# Fitting an antibody to the helical face of a DUF1330 protein

The binder covers a mostly helical surface on a DUF1330 domain-containing protein from Alphaproteobacteria. Alanines and leucines fill the middle of this patch, and charged residues, mainly acidic, lie around its rim. The binder is an antibody Fv, numbered sequentially along each chain. All structures here are computed, as is every verdict on whether binding rises, falls or holds, and nothing is measured.

Target sequence: MHSAYLIVEIEVKDSQAYKAYTAATPAVVAKYGGEFIVRGGRVDTREGAAPAGRVVVIRFPSYEKARAFYDCEDYAALLALRLSITDSRAFIVEGAD

Starting design: VH: QVQLVQSGAEVKKPGSSVKVSCKASGGTIKNPQISWVRQAPGQGLEWMGWILIIINLTNYAQKFQGRVIITADESSNTAYMELNSLKSEDTAVYYCAKLQFIIRRDGKPLHVGGFHIWGQGTMVTVSS VL: DIVLTQTPLSLPVSLGDQASISCRSSQSINPSNPFTYLHWYLQKPGQSPKLLIYKTSNRFSGVPDRFSGSGSGTDFTLKISRVEAEDLGVYFCSQLGRRFITTFGAGTKLELK

Backbone model:
């Protein structure tokens, strides 16, 4: 079973609400075995357009766990908040391991 | 099915405060968010604000900023709206409502709709 | 905040008529803003509002197919193909924007001639 990665590019539009979002998400991520491996670190763009805003990468133990996290009831309200206070894109990709 | 049951009608004097309760039955109050909407007699709907109970985050309509306080108590499955410094213009029916969140399971994104569950309304009359 | 302007404010009809209600927004709604949505509600006398159409054109559960919503940008329309007595009441358009800031149109009263 391969690890999987939720990758999010985030342009924050409401810093105060975003802090509340970031404070709450680790508990839900942990329920699905997720681990933040990139959380707003420096970006050095080599080709194409730079990622919009912050980059977040969360590693999950499987593709199914990553999808279950994103679709779970505990995340739904937090996801809706993020969508309403950021310009962001997100995708889940299976790892090579 | 979740139902929202609100506290009873109130008569208040100008300058006082009112606190309306909204209790969920048949489900939890905390997901998704709870909004408060009012309607003066013969008038339209006016959004007042919301609370995301899971993170205790609120957002208020600019008109009510500084006068409205929206709270929740997860242990009693109840949300509250408090309106201070009441005026005769605050005479209205006050509703709580839940925003529709549809969680997609096959990799499709979260689907956010309108207010699909409303409380029965609480009449607040402000008069001398 | 987005201002929603409904026309007409009063719409007298006979049963069986086609009815059309307009909602115009002060700013463009969708498709480049994935969190901004235009919705329609019906409020019958003495009742709470009920969701009728969400995200411009999607009928909520239990809503008859004689109701349809359409539009894009700033101009949105609710149509009733054949008005029935149970359709009488006040119709509100509504939008949900950034930070779930919500606004409502002033309402359109659908009433018998």
């Amino acid at each position: 079973m391969h690890s999987a990665y939720l990758i999010v590019e985030i342009e924050v539009k409401d810093s105060q609400a975003y802090k509340a979002y970031t404070a709450a998400t680790p508990a839900v991520v942990a329920k699905y075995g997720g681990e933040f491996i990139v959380r707003g670190g420096r970006v050095d763009t080599r080709e194409g357009a730079a990622p919009a805003g912050r980059v977040v990468v969360i590693r999950f133990p499987s593709y199914e766990k990553a999808r279950a996290f994103y679709d779970c009831e505990d995340y739904a309200a937090l996801l809706a908040l993020r969508l309403s206070i950021t310009d962001s894109r997100a995708f889940i990709v299976e790892g090579a391991d | 099915q979740v139902q929202l049951v609100q506290s009873g009608a109130e008569v208040k004097k100008p300058g006082s405060s009112v606190k309306v309760s909204c209790k969920a039955s048949g489900g939890t109050i905390k997901n998704p968010q709870i909004s408060w909407v009012r309607q003066a007699p013969g008038q339209g709907l006016e959004w007042m604000g919301w609370i995301l109970i899971i993170i205790n985050l609120t957002n208020y309509a600019q008109k009510f900023q500084g006068r409205v306080i929206i709270t929740a108590d997860e242990s009693s499955n109840t949300a509250y709206m408090e309106l201070n410094s009441l005026k005769s213009e605050d005479t209205a029916v006050y509703y709580c409502a839940k925003l529709q969140f549809i969680i997609r399971r096959d990799g499709k994104p979260l689907h956010v709709g309108g207010f699909h569950i409303w409380g029965q309304g609480t009449m607040v009359t402000v008069s001398s | 905040d987005i201002v929603l302007t409904q026309t007409p404010l009063s719409l007298p009809v006979s049963l069986g008529d086609q009815a059309s209600i307009s909602c115009r927004s002060s700013q463009s709604i969708n498709p480049s803003n994935p969190f901004t949505y235009l919705h329609w509600y019906l409020q019958k006398p003495g009742q709470s509002p009920k969701l009728l159409i969400y995200k411009t054109s999607n009928r909520f559960s239990g809503v008859p197919d004689r109701f349809s919503g359409s539009g894009s940008g700033t101009d949105f329309t609710l149509k009733i193909s054949r008005v029935e007595a149970e359709d009488l009441g006040v119709y509100f358009c509504s939008q949900l924007g950034r930070r779930f800031i919500t606004t409502f149109g002033a309402g359109t009263k659908l009433e018998l001639k």

Binder residues are marked heavy or light. Each mutant is made from, and compared with, the best design so far, called the working design.

## Heavy Leu57Phe + Arg105Glu + Leu110Tyr

Q: Judge the heavy Leu57Phe + Arg105Glu + Leu110Tyr mutant: does binding drop?

A: No, predicted binding holds steady, and the starting design stays. In CDR-H2, heavy Phe57 keeps the target's Ala17 but loses Ala20 and Leu81. In CDR-H3, heavy Tyr110 trades the target's Ala76 for Leu83, while heavy Glu105 gives up only faint contacts. Heavy Asn31 gains a hydrogen bond to the target's Asp74, so gains and losses may cancel.

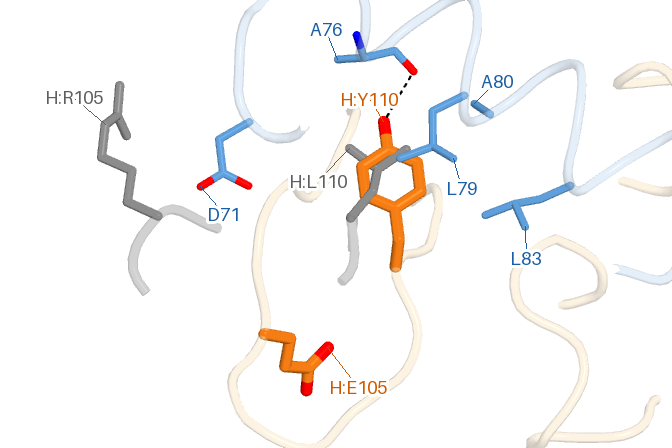
Heavy Leu110Tyr and Arg105Glu near the target's Asp71, Ala76, Leu79, Ala80 and Leu83, with old side chains gray, new ones orange and target residues blue. Here and below, any dashes link polar atoms that lie close in one sampled model; the text counts only contacts that most of the models share.

## Light Arg98Tyr

Q: Does light Arg98Tyr reduce affinity for the target?

A: No, it leaves predicted affinity about as it is, and the swap is not kept. This CDR-L3 arginine forms a salt bridge with the target's Asp87, whereas tyrosine only grazes Lys13, Asp14, Ser84 and Ile85. Light Arg99 also loses its backbone hydrogen bond to the target's Ser84. These polar links seem dispensable here, perhaps because water competes for them.

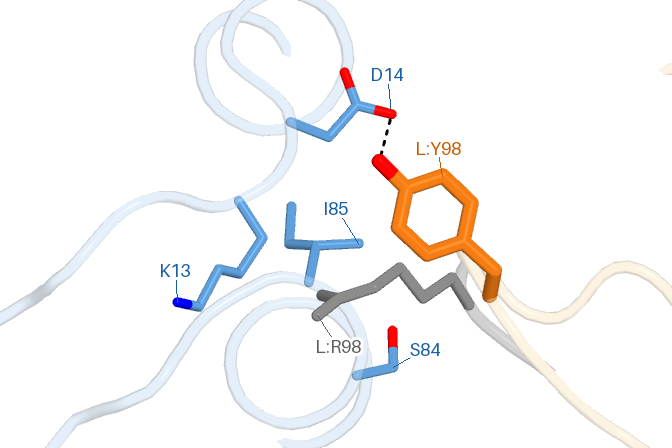
Light Arg98Tyr near the target's Lys13, Asp14, Ser84 and Ile85, with the old binder laid onto the new pose.

## Heavy Lys30Arg + Lys108Arg + His111Ile

Q: Does heavy Lys30Arg + Lys108Arg + His111Ile improve binding, or is it a liability?

A: It improves predicted binding and becomes the working design. In CDR-H1, heavy Arg30 forms a salt bridge with the target's Asp74, where lysine had no lasting contact. Heavy Asn31 hydrogen-bonds to the same aspartate, and heavy Ile54 settles against the target's Leu78. The two CDR-H3 positions make no stable contact before or after. Engaging Asp74 is a plausible cause, but no swap is tested alone.

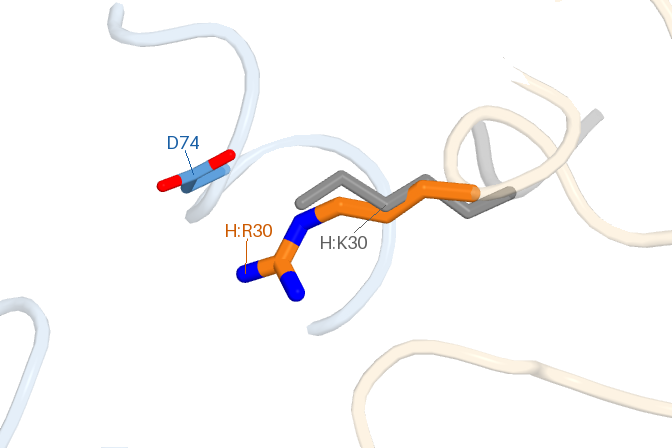
Heavy Lys30Arg beside the target's Asp74.

## Heavy Ile54Pro + Leu57Ile and light Phe35Val

Q: Would heavy Ile54Pro + Leu57Ile with light Phe35Val outcompete the working design?

A: No, it is predicted to lose badly and is dropped. No reliable placement on the target emerges. In the working design, heavy Ile54 lies against the target's Asp74 and Leu78, heavy Leu57 against Ala17, Ala20 and Leu81, and light Phe35 against Ala80, Leu83 and Ser84. Proline may distort CDR-H2 and valine offers less surface than phenylalanine, but the blame cannot be divided.

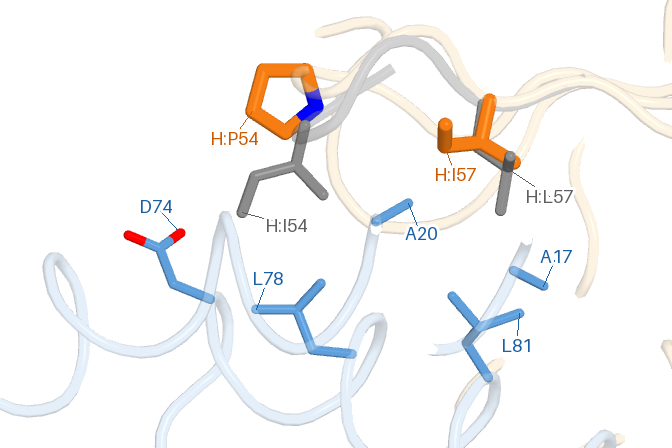
Heavy Leu57Ile and Ile54Pro, laid onto the earlier design's pose, near the target's Ala17, Ala20, Asp74, Leu78 and Leu81.

## Heavy Leu57Glu + Leu110Phe and light Arg98Asn

Q: Should I expect heavy Leu57Glu + Leu110Phe with light Arg98Asn to boost binding?

A: No, expect a steep decline, and the working design stands. The mutant has no trustworthy pose. Heavy Glu57 would bring a charge to the target's nonpolar Ala17, Ala20 and Leu81, a likely cost. The other swaps may contribute, since heavy Leu110 covers the target's Ala76, Leu79 and Ala80, and light Arg98 bonds to Asp87 and the Thr86 backbone.

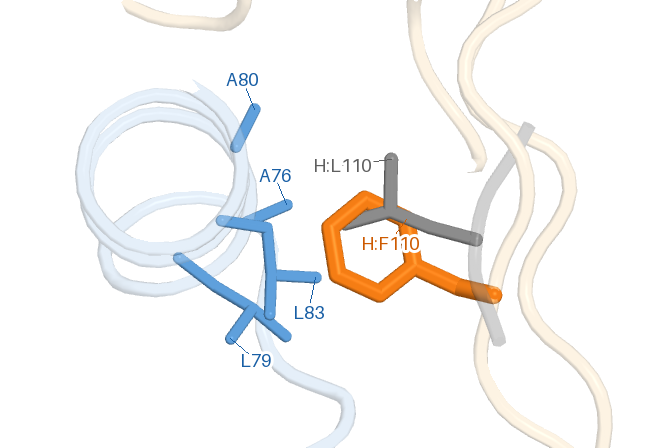
Heavy Leu110Phe near the target's Ala76, Leu79, Ala80 and Leu83.

## Heavy Ile55Val + Arg104Leu and light Arg98Lys

Q: Does heavy Ile55Val + Arg104Leu with light Arg98Lys weaken or strengthen the association?

A: It weakens the modelled association and is set aside. Light Lys98 keeps the positive charge but loses the bonds to the target's Thr86 and Asp87, merely brushing Ser84. In CDR-H2, heavy Val55 retains the target's Ala24 and Leu78 but loses Ala20. Heavy position 104 hardly reaches the target's Asp71 with either side chain. This mutant alone cannot show which swap matters.

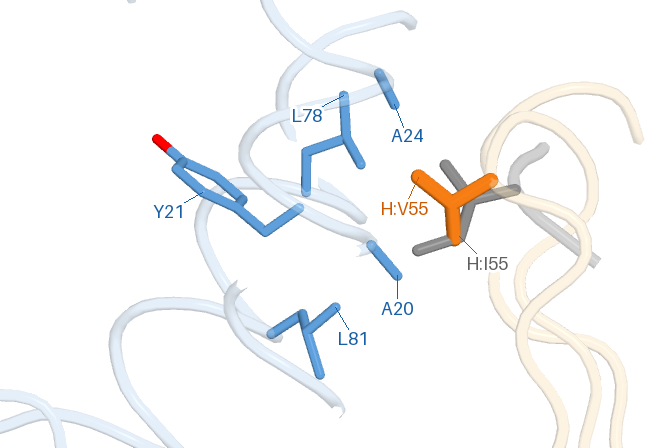
Heavy Ile55Val near the target's Ala20, Tyr21, Ala24, Leu78 and Leu81.

## Heavy Ile55Val

Q: Judge heavy Ile55Val by itself: does binding drop?

A: No, predicted binding climbs sharply, and this becomes the working design. Isoleucine rests on the target's Ala20, Ala24 and Leu78, while valine rests only on Ala20, so the contacts do not explain the gain. Being one carbon smaller may let the loop sit more comfortably. The previous mutant's decline now points to heavy Arg104Leu, light Arg98Lys or their combination with valine.

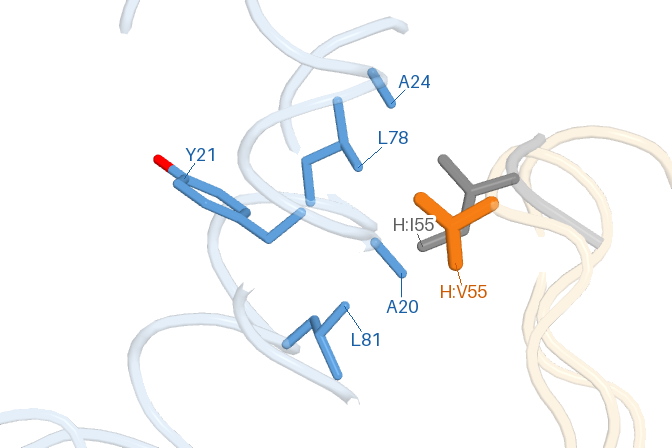
Heavy Ile55Val among the target's Ala20, Tyr21, Ala24, Leu78 and Leu81.

## Heavy Asn31Leu + His116Asp and light Phe100Met

Q: Does heavy Asn31Leu + His116Asp with light Phe100Met reduce affinity?

A: No, it raises predicted affinity, and all three swaps join the working design. Heavy Leu31 leans on the target's Asp74 instead of hydrogen-bonding to it. In CDR-L3, light Met100 keeps the target's Ala80 and Leu81 but releases Ser84. Heavy position 116 makes no lasting contact either way. Heavy Val55 now reaches the target's Leu78 and Leu81, suggesting a snugger nonpolar fit, though no single swap can claim it.

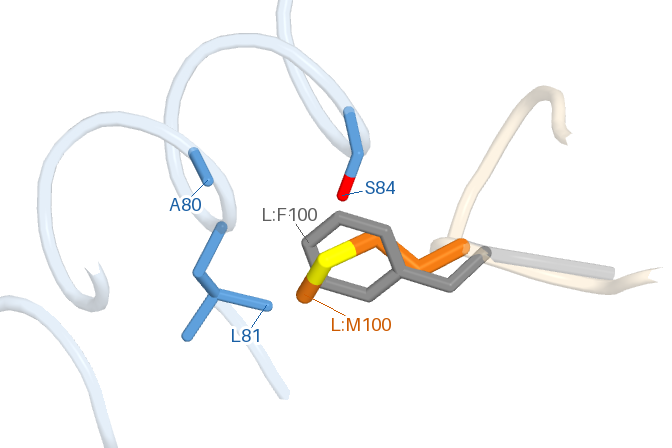
Light Phe100Met near the target's Ala80, Leu81 and Ser84.

## Heavy Leu57Tyr

Q: Does heavy Leu57Tyr improve binding, or is it a liability?

A: Neither; it is predicted to be neutral, so leucine stays. The ring keeps the target's Ala17 and Ala20 and exchanges Leu81 for Gln16. As the earlier phenylalanine hinted, this position seems to have room for an aromatic side chain without profiting from one.

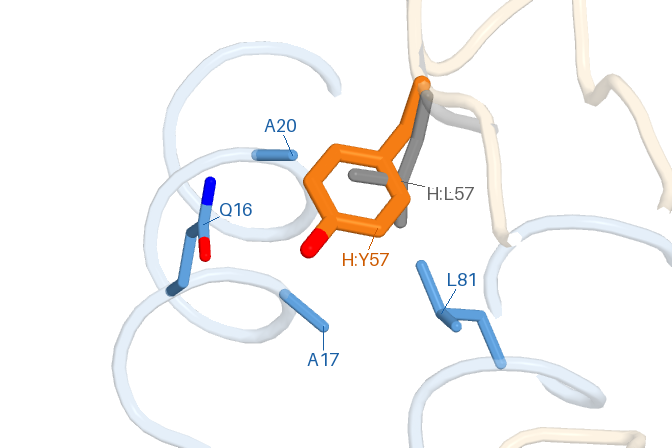
Heavy Leu57Tyr near the target's Gln16, Ala17, Ala20 and Leu81.

## Heavy Leu31Asp + Leu52Ile + Ile54Glu

Q: Would heavy Leu31Asp + Leu52Ile + Ile54Glu outcompete the working design?

A: No, it would plausibly lose by a wide margin, and it is dropped. Heavy Asp31 gives up leucine's contact with the target's Asp74 and only skims Glu73, while heavy Glu54 lies loosely by Val28 and Asp74. Two new carboxylates beside this acidic rim probably meet repulsion. Heavy Ile52 and Val55 also lose the target's Leu81, and a new hydrogen bond from the heavy Arg105 backbone to the target's Arg67 does not compensate.

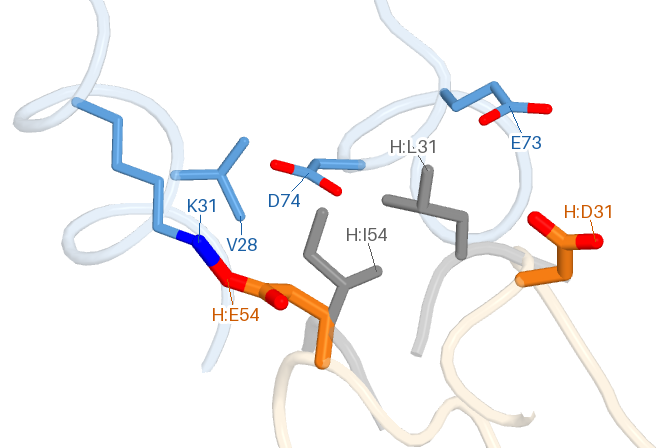
Heavy Ile54Glu and Leu31Asp near the target's Val28, Lys31, Glu73 and Asp74, with the old binder laid onto the new pose.

## Heavy Leu110Trp and light Arg99Gln + Met100Ser

Q: Should I expect heavy Leu110Trp with light Arg99Gln + Met100Ser to boost binding?

A: No, expect a large decline, and nothing is kept. The mutant finds no dependable pose. Serine is probably too small and polar to replace light Met100 on the target's Ala80 and Leu81, and tryptophan may crowd the site of heavy Leu110. Light Arg99, which lies along the target's Asp14 and Ile85, changes too, so the cause stays open.

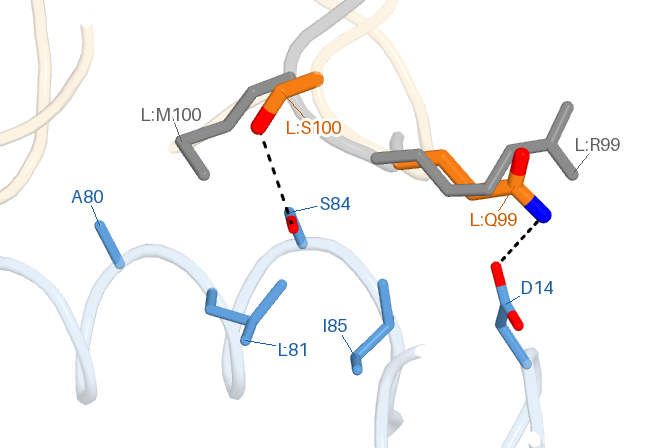
Light Arg99Gln and Met100Ser near the target's Asp14, Ala80, Leu81, Ser84 and Ile85.

## Heavy Ile103Arg

Q: Does heavy Ile103Arg weaken or strengthen the association?

A: It weakens the predicted association, so isoleucine stays. This CDR-H3 isoleucine rests on the target's Asp71 and Glu73. Arginine touches Asp71 and Ala76 and hydrogen-bonds to the backbone of Tyr70, Asp71 and Cys72, but forms no salt bridge. Those bonds may not repay the cost of stripping water from a long, charged side chain and fixing it in place.

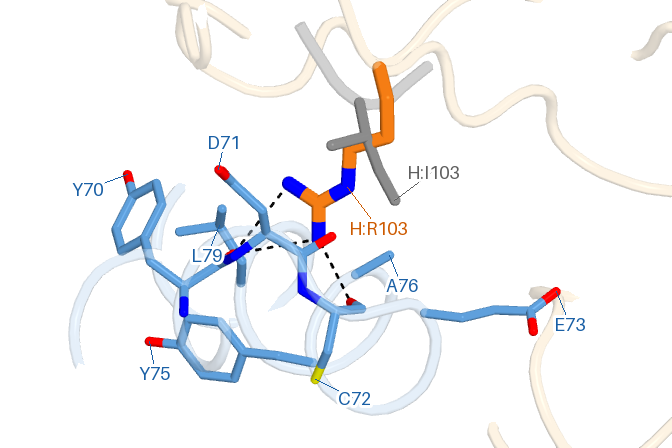
Heavy Ile103Arg near the target's Tyr70, Asp71, Cys72, Glu73 and Ala76.

## Heavy Phe101Met and light Phe35Asn + Arg98Asp

Q: Judge heavy Phe101Met with light Phe35Asn + Arg98Asp: does binding drop?

A: Yes, predicted binding drops steeply, and the mutant is discarded. In CDR-H3, heavy Met101 keeps the target's Ala76 and Ala77 but loses Ala80. In CDR-L1, light Asn35 only brushes the target's Ala80, Leu83 and Ser84, which phenylalanine covers. Light Asp98 pairs with the target's Lys13 instead of Asp87, and heavy Arg30 regains a lapsed salt bridge to Asp74. Losing two rings may outweigh these charge pairs.

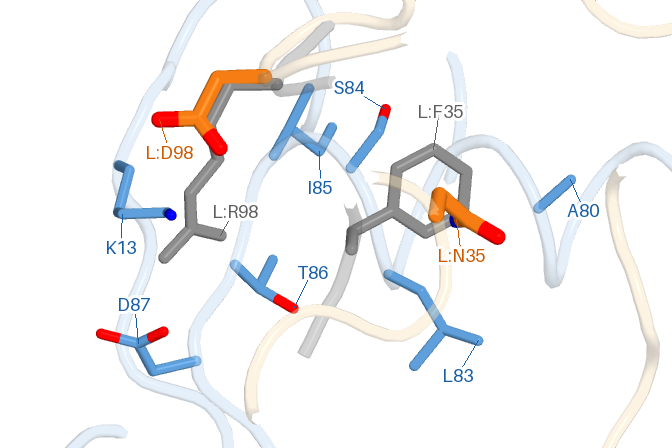
Light Phe35Asn and Arg98Asp near the target's Lys13, Ala80, Leu83, Ser84 and Asp87.

## Heavy Arg30Lys + Arg105Lys and light Phe35Tyr

Q: Does heavy Arg30Lys + Arg105Lys with light Phe35Tyr reduce affinity?

A: Yes, it greatly reduces predicted affinity and is not kept. The lysines change little locally: heavy position 30 still lacks a stable contact, and heavy position 105 still touches the target's Asp71. Light Tyr35 loses the target's Ala80, while heavy Leu31, Val55 and Phe101 lose Asp74, Leu81 and Ala76 respectively. The added hydroxyl may unsettle the fit, but that swap is not isolated.

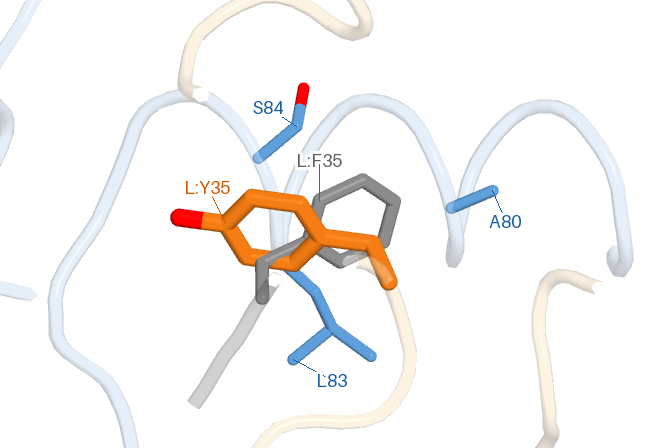
Light Phe35Tyr near the target's Ala80, Leu83 and Ser84.

## Heavy Phe101Lys

Q: Does heavy Phe101Lys improve binding, or is it a liability?

A: It is predicted to be a serious liability, so phenylalanine stays. The ring lies across the target's Ala76, Ala77 and Ala80, whereas lysine leaves them for a salt bridge with Glu73. The binder shifts, and heavy Leu31, Val55 and Leu57 each lose a contact. Small alanines leave a shallow nonpolar surface that a flat ring can cover, and the ring appears to steady the whole interface.

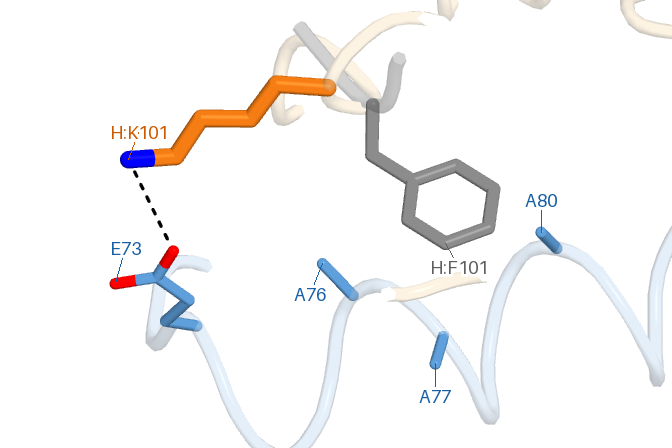
Heavy Phe101Lys near the target's Glu73, Ala76, Ala77 and Ala80.

## Heavy Phe101Ile

Q: Would heavy Phe101Ile outcompete the working design?

A: No, it would plausibly lose, though less badly than lysine, and it is dropped. Isoleucine holds the target's Ala76 but misses Ala77 and Ala80. Being nonpolar is apparently not enough without the breadth to span all three.

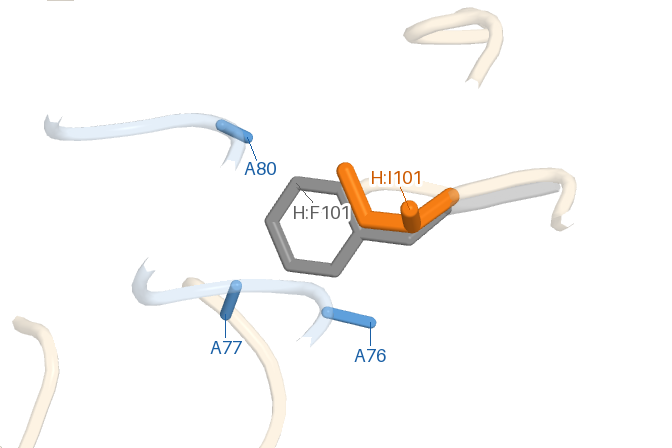
Heavy Phe101Ile near the target's Ala76, Ala77 and Ala80.

## Heavy Phe101Lys + Arg105Ser and light Phe35Tyr

Q: Should I expect heavy Phe101Lys + Arg105Ser with light Phe35Tyr to boost binding?

A: No, expect a sharp decline, leaving the working design unchanged. Heavy Lys101 again abandons the alanines for the target's Glu73, heavy Ser105 loses Asp71, and light Tyr35 again loses Ala80. Heavy Pro109 and Ile111 pick up the target's Asp71 and Ala76 without rescuing the mutant. The lysine alone could account for a fall this large.

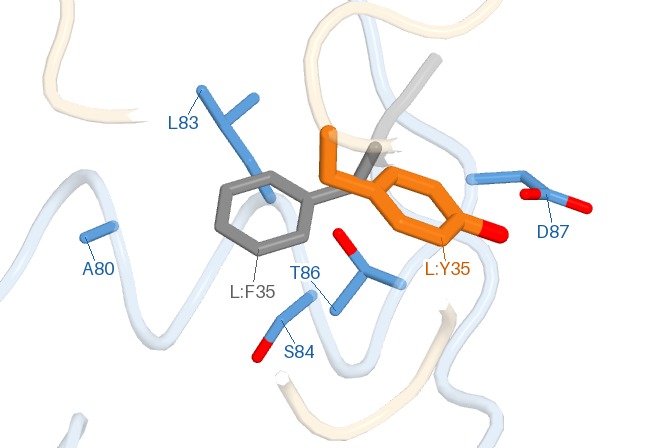
Light Phe35Tyr near the target's Ala80, Leu83, Ser84, Thr86 and Asp87.

## Heavy Phe101Tyr + Ile103Lys and light Arg98Asn

Q: Does heavy Phe101Tyr + Ile103Lys with light Arg98Asn weaken or strengthen the association?

A: It greatly weakens the modelled association and is set aside. Heavy Tyr101 reaches only the target's Ala76, perhaps because its hydroxyl suits the nonpolar patch poorly. Heavy Lys103 makes no lasting contact despite the nearby acids, and light Asn98 loses the bonds to the target's Thr86 and Asp87. Heavy Leu31, Val55 and Leu57 also shed contacts. Any of the three swaps could contribute.

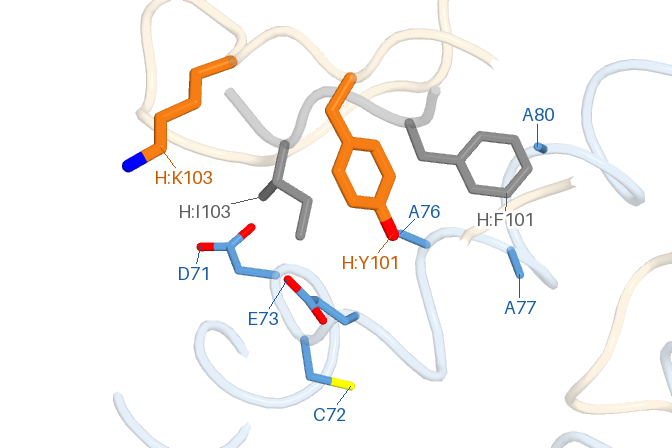
Heavy Phe101Tyr and Ile103Lys near the target's Asp71, Glu73, Ala76, Ala77 and Ala80.

## What this target wants

The best design overall carries heavy Lys30Arg + Asn31Leu + Ile55Val + Lys108Arg + His111Ile + His116Asp and light Phe100Met. It is predicted to bind far better than the start, with a confidently modelled interface.

Final design: VH: QVQLVQSGAEVKKPGSSVKVSCKASGGTIRLPQISWVRQAPGQGLEWMGWILIIVNLTNYAQKFQGRVIITADESSNTAYMELNSLKSEDTAVYYCAKLQFIIRRDGRPLIVGGFDIWGQGTMVTVSS VL: DIVLTQTPLSLPVSLGDQASISCRSSQSINPSNPFTYLHWYLQKPGQSPKLLIYKTSNRFSGVPDRFSGSGSGTDFTLKISRVEAEDLGVYFCSQLGRRMITTFGAGTKLELK

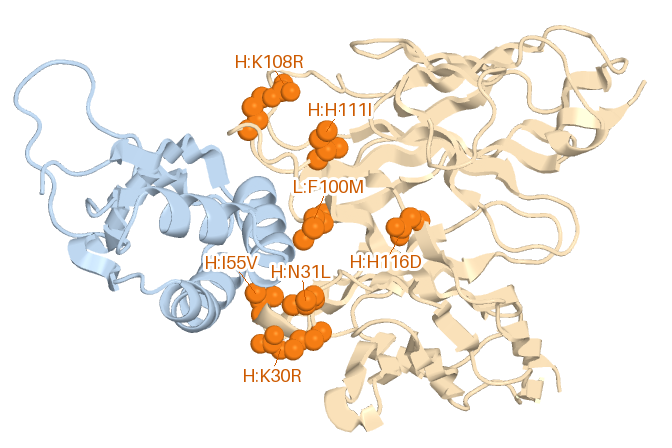
The whole final complex, with the target pale blue, the binder pale orange and the side chains that differ from the start as orange spheres.

The predictions favor nonpolar cover over the target's helices. Heavy position 101 does best with phenylalanine spanning the target's Ala76, Ala77 and Ala80, flanked by heavy Leu110 and light Phe35 and Met100. Heavy Trp50, Leu52, Val55 and Leu57 gather around the target's Leu81. Valine is clearly preferred to isoleucine at heavy position 55, while heavy position 57 tolerates tyrosine.

At the rim, the predictions favor isoleucine over arginine at heavy position 103, even beside the target's acids. Light Arg98 pairs with the target's Asp87, although tyrosine serves about as well in the starting design.

The predictions argue against shrinking or charging heavy Phe101, and against trading nonpolar packing for a salt bridge. On the less certain evidence of combined swaps, they also disfavor replacing light Phe35 and placing acidic side chains near the target's Glu73 and Asp74 or on its alanine and leucine patch.